# Side-chain replacements in a minibinder against a Bacteroidota tautomerase

A leucine projects from a loop at the binding site of this Bacteroidota tautomerase, near a mostly polar stretch that leads into a helix. A 92-residue minibinder covers both features. All structures and changes in binding are computational predictions, not measurements.

Target: MPLVRIDVVKGERSDKELAELADVIQEVLVKTFNAPPKDRYQIIHEHKKGLIKTLDTGLGYPRTNKIVILQITQQGRTRTQKQAMYEAMGKSLEKIGVPQTDLIISVSENTLEDGFLGLNKA

Starting binder: SFLRRFLAVLKRLIRIARRLLRRVRKSPVARFAYEYFKAQYDNDYKLVAKFEAQLKAGPSPAEQAVILEDMTQVAGRLIELRRVMRRKLAEN

In silico complex, binder last:
């Protein structure tokens, strides 16, 4: 498990483009977080125009309606793995039309005991 | 060197975690968490192997500081993995 929330503006991307966005995000996590290929948990949220409020923390970055906010809950990645992920995510999403200044990533950590993936009684 | 000694500690933690993971797999109660613990173990195992390769490559002092920080994080994660697996096995 990484668990990923993908927050975007409604009307900016087709369903096919949203599927591609999610696929690229997963590929980066497999490469940089050593996520198992079968360990994919993603939620795509589309928000009406104006319901994502962003400034730039004074960095001088233009934010557009192409904004992608990623919230990634995960369990034990190093600083080096996280830095590699930020760089790879920015480059990979840019190739599919997300300016690097429109990508915001927040990573949080839960413990090994703070999760449940279901139960098979077989 | 200090980093080499730290690597040896990480390798010991890996061996302990692997033994506990085998017990989790065979436990009638704990085995349902096996794939969850294995995912964490596999990531930490790959990182320890990477640290060994990095140390053999003759890292600069700046590179050594980054490696040390990452090794410290992996040690904490392996200690937590060990603690949680022991607790889960004891719940039988």
């Amino acid at each position: 498990m990484p668990l990923v929330r993908i927050d975007v503006v409604k009307g900016e991307r087709s369903d096919k483009e949203l599927a591609e966005l999610a696929d690229v995000i997963q590929e980066v996590l497999v490469k940089t977080f050593n996520a198992p290929p079968k360990d994919r948990y993603q939620i795509i949220h589309e928000h009406k125009k104006g319901l994502i409020k962003t400034l730039d923390t004074g960095l001088g970055y233009p934010r557009t309606n192409k904004i992608v906010i990623l919230q990634i809950t995960q369990q034990g990645r190093t600083r080096t793995q996280k830095q590699a992920m930020y760089e790879a995510m920015g480059k990979s999403l840019e190739k599919i039309g997300v300016p690097q200044t429109d990508l915001i990533i927040s990573v949080s950590e839960n413990t090994l005991e703070d999760g449940f993936l279901g139960l098979n009684k077989a | 060197s200090f980093l080499r000694r730290f690597l040896a500690v990480l390798k010991r933690l890996i061996r302990i975690a692997r033994r506990l993971l085998r017990r989790v797999r065979k436990s009638p109660v704990a085995r349902f968490a096996y794939e969850y613990f294995k995912a964490q173990y596999d990531n930490d195992y790959k990182l320890v192997a990477k640290f060994e390769a990095q140390l053999k490559a003759g890292p600069s002092p700046a590179e050594q500081a980054v490696i040390l920080e990452d090794m410290t994080q992996v040690a904490g994660r392996l200690i937590e993995l060990r603690r949680v697996m022991r607790r889960k096995l004891a719940e039988n």

The binder faces the target with its second and third helices. Each trial modifies the baseline, the best design so far.

## Trial 1: D70->I

Binder D70 lies against target T78 and hydrogen-bonds to target T80. Replacing it with isoleucine is expected to reduce affinity sharply, and no reliable binding pose emerges. Isoleucine cannot accept a hydrogen bond, which probably leaves the threonine without a partner.

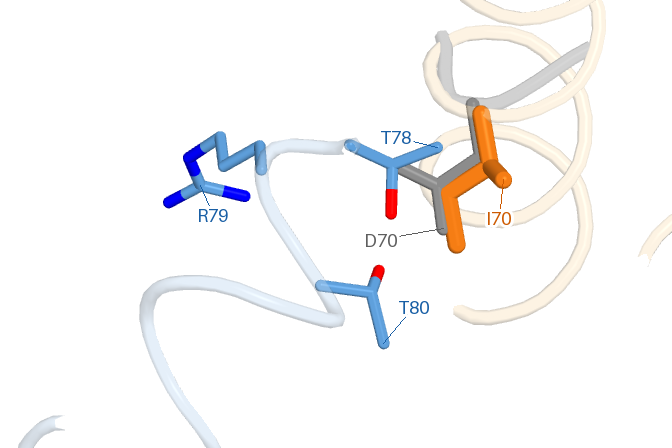
D70->I overlaid on the baseline pose near target T78, R79 and T80, with the old side chain gray, the new one orange and target residues blue. In every panel, a dashed line is a polar contact in that particular model; some don't hold up in repeat predictions, and the text doesn't count them.

## Trial 2: E69->Q, D70->L, V74->L and L81->W

In the binder's third helix, E69 forms a salt bridge with target R79, D70 bonds to target T80, V74 grazes target T78 and L81 meets target L112. A large loss of affinity is expected from these replacements, with no dependable pose. Losing D70 might suffice to explain it.

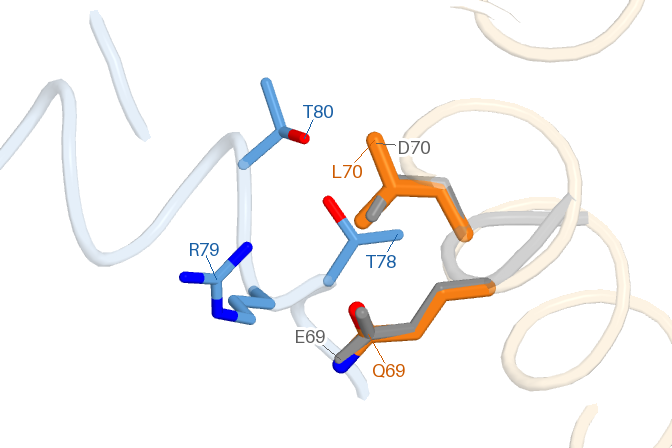
D70->L and E69->Q overlaid on the baseline pose beside target T78, R79 and T80.

## Trial 3: N43->H and D70->L

Binder N43 hydrogen-bonds to target N34, Q81 and the G76 backbone, while binder D70 engages target T78 and T80. The pair is expected to reduce affinity greatly. The model cannot place the binder with confidence, plausibly because both polar attachments are disturbed.

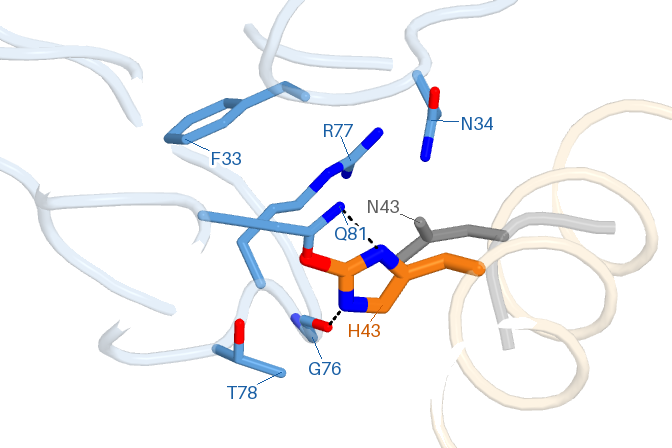
N43->H among target F33, N34, G76, R77, T78 and Q81.

## Trial 4: R77->H

Binder R77 hydrogen-bonds to the target G76 backbone and forms a salt bridge with target E109. Histidine is expected to enhance affinity and enters the baseline. It simply rests on G76, and binder E80 now reaches target L112. Binder Y36 and Q73 lose hydrogen bonds, so the contacts do not readily explain the gain.

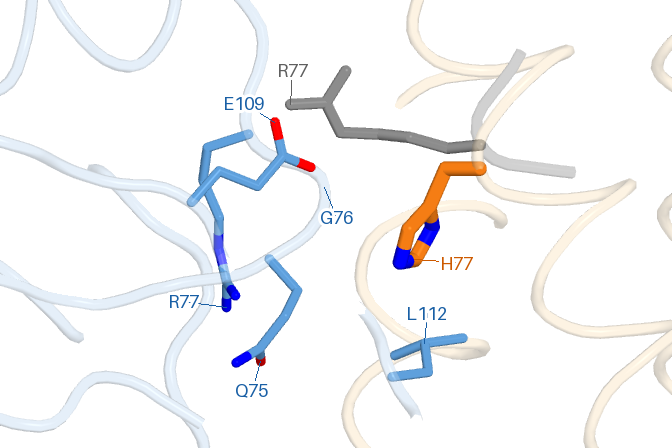
Binder R77->H near target Q75, G76, R77, E109 and L112.

## Trial 5: V74->H and H77->N

Binder V74 only brushes target T78, and binder H77 rests on target G76. Affinity is expected to fall steeply with these replacements, and the pose is unresolved. Crowding at 74 or reduced coverage of the glycine could be responsible.

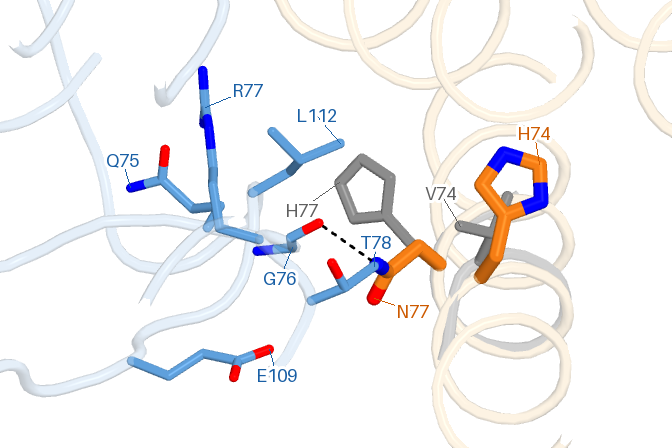
H77->N and V74->H near target Q75, G76, R77, T78, E109 and L112.

## Trial 6: N43->H and D70->Y

Binder N43 and D70 hydrogen-bond to target residues including Q81 and T80, respectively. This combination is expected to reduce affinity severely and yields no trustworthy pose. Both rings can form hydrogen bonds, but probably not with the geometry of the shorter originals.

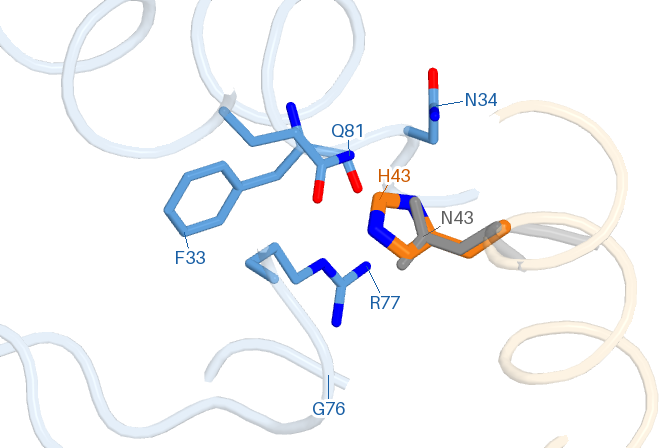
N43->H overlaid on the baseline pose near target F33, N34, G76, R77 and Q81.

## Trial 7: K46->E, D70->G, E80->D and L81->M

Binder K46 contacts target N34, D70 bonds to target T80, and binder E80 and L81 lie against target L112. Much lower affinity is expected, without a settled pose. Glycine removes the carboxylate at 70 and may loosen the helix, although the other replacements could contribute.

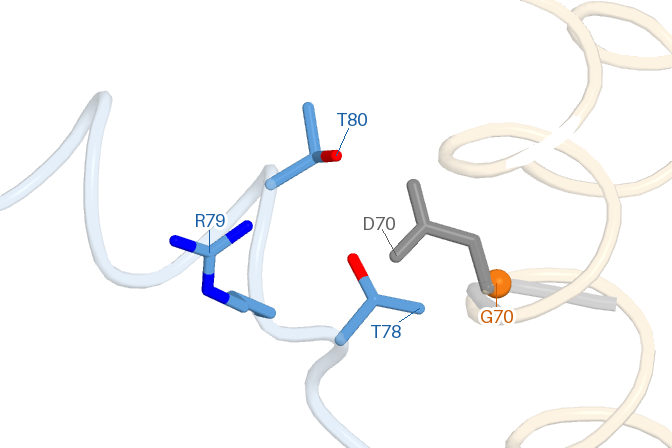
D70->G overlaid on the baseline pose beside target T78, R79 and T80.

## Trial 8: N43->H, E69->L, Q73->F and E80->A

Binder N43 bonds to target N34, G76 and Q81, while binder E69 skims target R79, Q73 contacts target T78 and E80 meets target L112. The set is expected to reduce affinity sharply and gives no reliable pose. D70 is intact, so retaining it is evidently not enough.

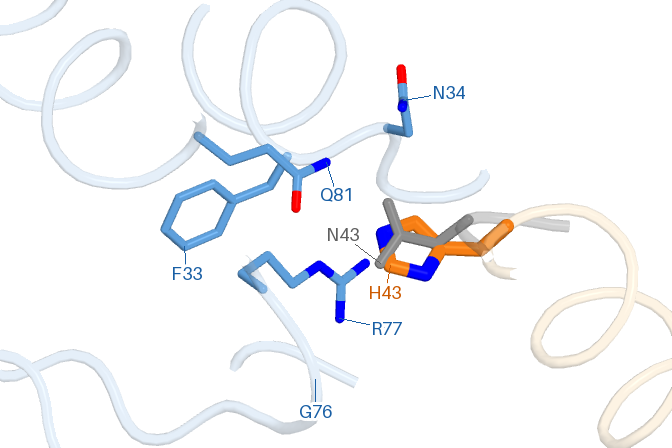
N43->H near target F33, N34, G76, R77 and Q81.

## Trial 9: F6->L, Q40->E, A57->K and G58->N

Binder Q40 hydrogen-bonds to target Q75 and touches target L112, while binder F6, A57 and G58 make no persistent target contact. Affinity is expected to stay about level, and the baseline stands. E40 gains a salt bridge with target R77, but binder N43 and H77 lose contacts with target G76, perhaps offsetting it.

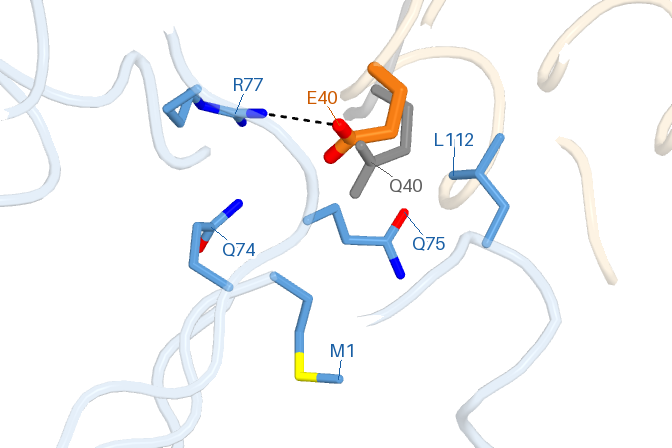
Q40->E near target M1, Q74, Q75, R77 and L112.

## Trial 10: F32->M, N43->H, L47->M and E80->G

Binder F32 grazes target N120, N43 bonds to target N34, G76 and Q81, L47 rests on target Q81, and E80 meets target L112. A steep drop in affinity is expected, and the binder's placement is uncertain. N43->H recurs in such losses, but always alongside other replacements.

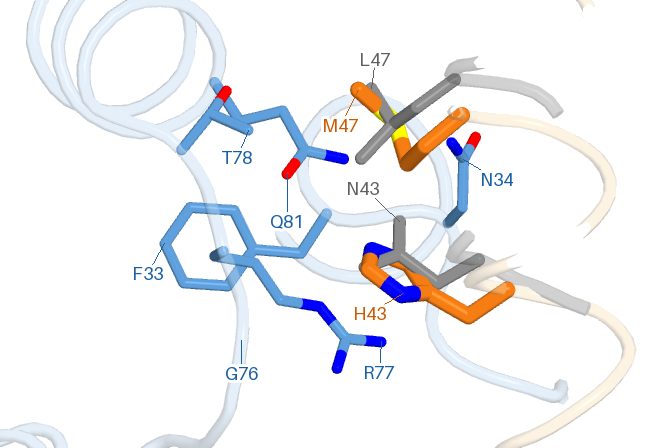
N43->H and L47->M near target F33, N34, G76, R77, T78 and Q81.

## Trial 11: L47->Q

Binder L47, in the second helix, lies against target Q81. Glutamine is expected to leave affinity essentially unchanged and is not retained. It touches Q81 without hydrogen-bonding to it, suggesting that polarity alone adds little. Elsewhere, binder Q73 gains a bond to target E109.

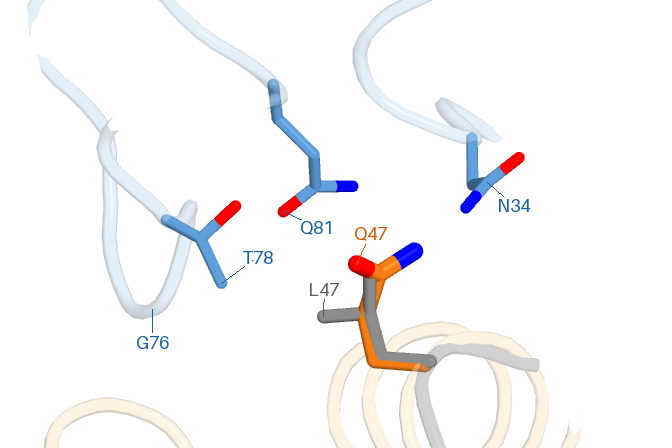
L47->Q near target N34, G76, T78 and Q81.

## Trial 12: E80->Y

Binder E80, in the third helix, leans on target L112. Tyrosine alone is expected to reduce affinity greatly, leaving no convincing pose. A neighboring leucine might seem to invite an aromatic ring, but there may be too little room for one.

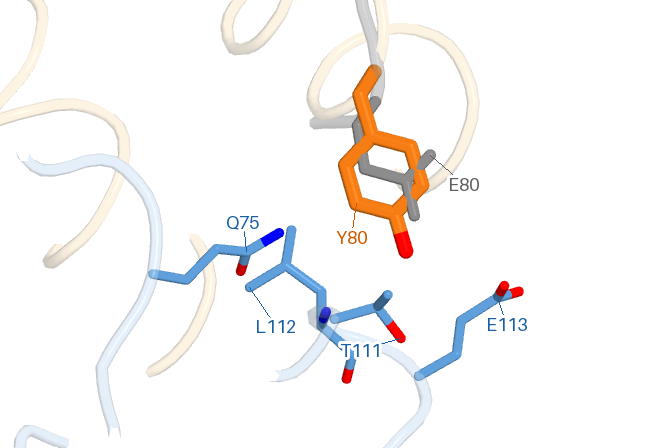
Binder E80->Y near target Q75, T111, L112 and E113.

## Trial 13: L47->N

Binder L47 offers target Q81 only a nonpolar surface. With asparagine, enhanced affinity is expected, and the baseline adopts it. N47 hydrogen-bonds to Q81, while binder D70 adds a bond to the target T80 backbone and binder Q73 one to target E109. Asparagine, shorter than glutamine, probably positions its amide better.

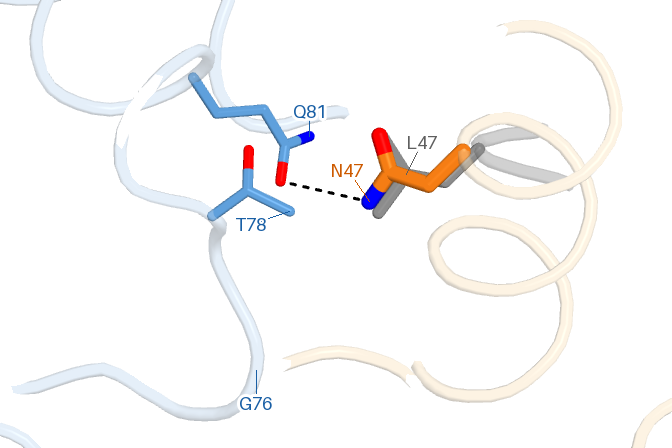
L47->N near target G76, T78 and Q81.

## Trial 14: Y36->I

Binder Y36 contacts target L112 and L117 and hydrogen-bonds to the L112 backbone. Little change in affinity is expected from isoleucine, so the baseline stays. I36 retains only the L117 contact, and binder V84 takes over from E80 against L112. The tyrosine's ring and hydroxyl appear dispensable.

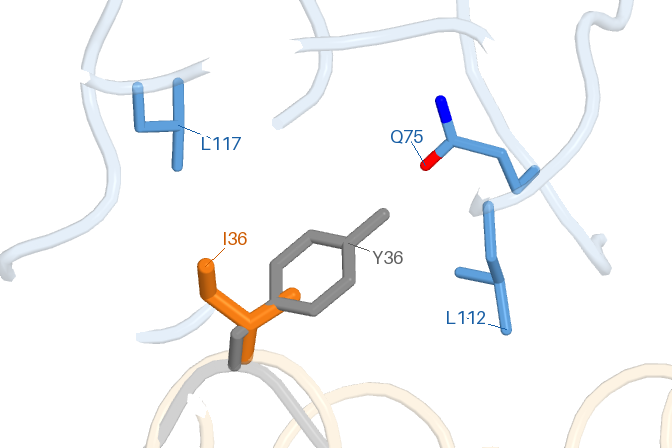
Y36->I near target Q75, L112 and L117.

## Trial 15: Q73->D and H77->F

Binder Q73 hydrogen-bonds to target E109, and binder H77 covers target Q75 and G76. Together the replacements are expected to enhance affinity, and both are kept. D73 touches target T78 and bonds to the target R79 backbone, F77 spreads over target G76, R77 and T78, and binder Q40 gains a bond to the G76 backbone. The aspartate may suit the exposed backbone amides where the target helix begins, and the ring the flat glycine surface, but their contributions are not separated.

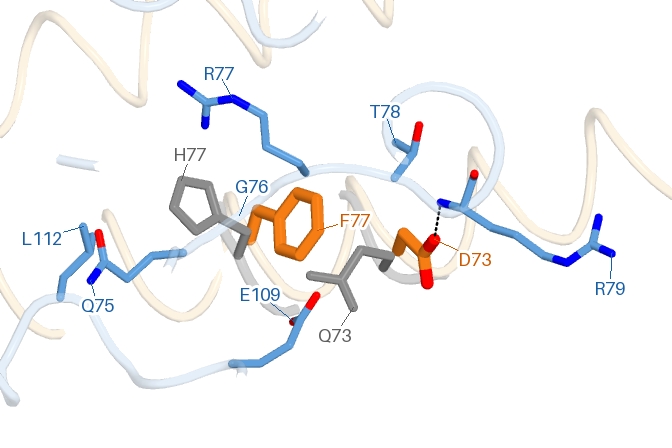
H77->F and Q73->D near target Q75, G76, R77, T78, R79, E109 and L112.

## Trial 16: N47->V and F77->H

Binder N47 bonds to target Q81, and binder F77 spans target G76 to T78. The pair is expected to reduce affinity substantially. V47 scarcely reaches the target, H77 covers only G76, and binder Q40 loses its backbone bond. These losses probably outweigh new contacts from binder E69, V84 and R87.

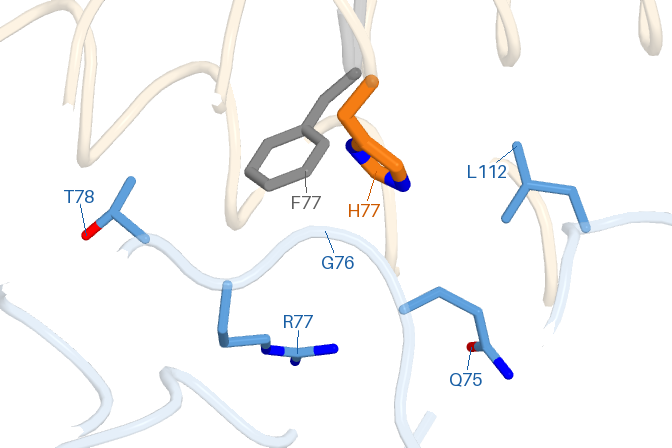
F77->H near target Q75, G76, R77, T78 and L112.

## Trial 17: Q40->Y

Binder Q40 bonds to the target G76 backbone and touches target L112. A large reduction in affinity is expected with tyrosine, and no credible pose remains. Since the similarly sized glutamate was tolerated, the ring is probably too bulky for the space between these target loops.

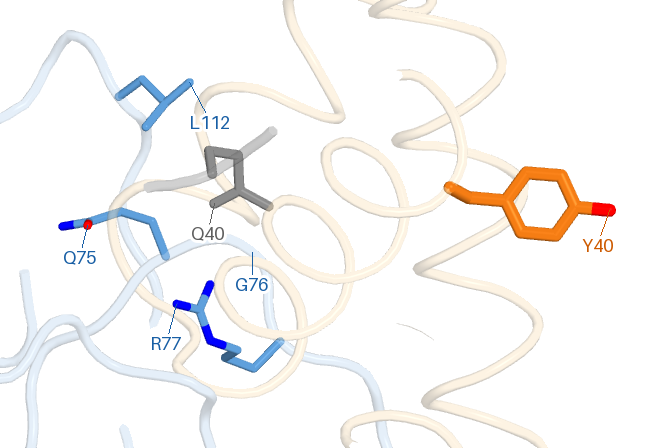
Q40->Y overlaid on the baseline pose near target Q75, G76, R77 and L112.

## Trial 18: F6->L, F32->H, A33->L and Y36->K

Binder F6 and A33 have no lasting target contact, F32 grazes target N120, and Y36 engages target L112 and L117. The set is expected to enhance affinity and becomes the baseline. H32 rests on target L119, while K36 keeps the contact and backbone bond with L112 but leaves L117. The L119 contact may help, though no single replacement can be credited.

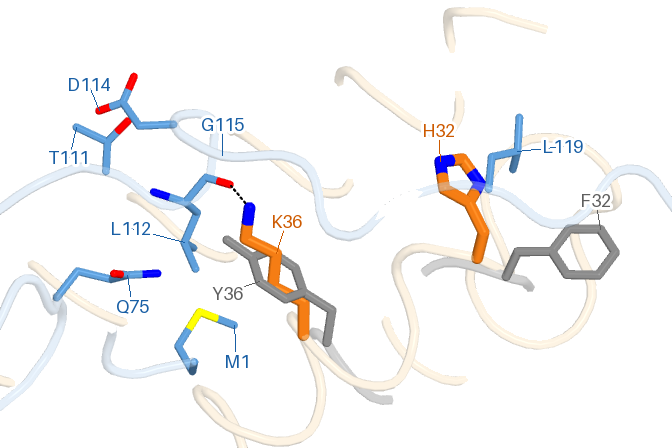
Y36->K and F32->H near target M1, Q75, T111, L112, D114, G115 and L119.

## Trial 19: N47->G

Binder N47 hydrogen-bonds to target Q81. Glycine is expected to reduce affinity, so asparagine stays. G47 makes no stable target contact, consistent with a useful role for the amide, and may also weaken the helix.

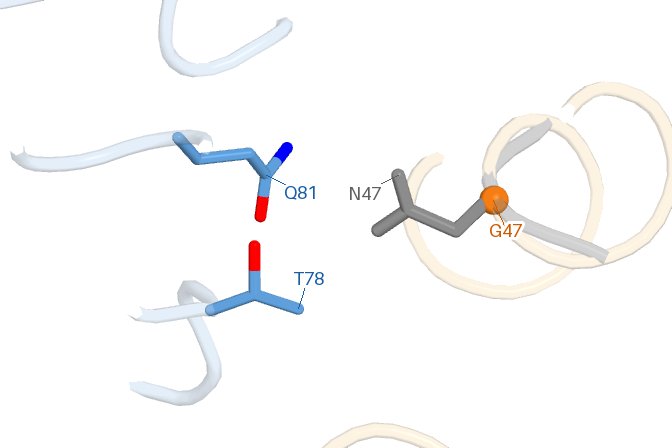
N47->G near target T78 and Q81.

## The resulting design

The best design comes from trial 18 and carries F6->L, F32->H, A33->L, Y36->K, L47->N, Q73->D and R77->F. Its interface is confidently modelled, and its predicted affinity is far above that of the starting binder.

Final binder: SFLRRLLAVLKRLIRIARRLLRRVRKSPVARHLYEKFKAQYDNDYKNVAKFEAQLKAGPSPAEQAVILEDMTDVAGFLIELRRVMRRKLAEN

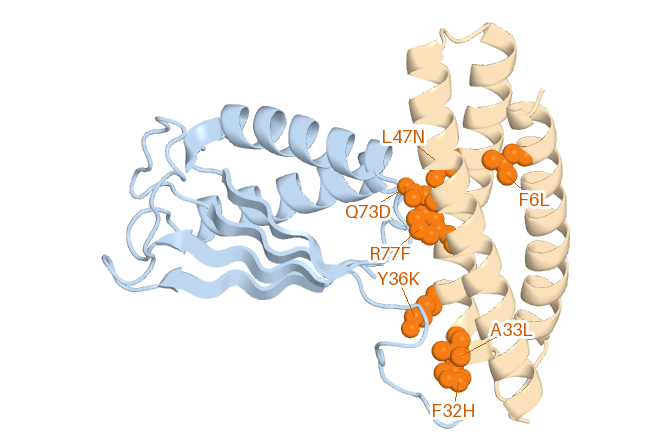
The final complex, with the target pale blue, the binder pale orange and side chains that differ from the start as orange spheres.

## What the predictions favor

The predictions favor short polar side chains around the start of the target helix. Binder D70 and D73 bond to target T80 and R79, while binder N43 and N47 bond to target Q81, with N43 also reaching target N34 and G76. Single replacements support D70 and N47 directly, whereas the evidence for N43 and D73 comes from combinations.

Over target G76 to T78, a ring is favored at binder 77, with phenylalanine in the best design. Binder Q40, K36, L81 and V84 line the space between this stretch and target L112, and position 36 accepts varied side chains. At the edges, binder H32 meets target L119, binder E69 pairs with target R79, and binder R83 and R87 pair with target E113, although none is tested alone.

The predictions argue against removing the aspartate at binder 70, losing the side chain at 47, or placing tyrosine at 40 or 80. Histidine at 43 is also suspect. At this largely polar site, side-chain length and hydrogen-bond geometry appear to matter more than added hydrophobic bulk.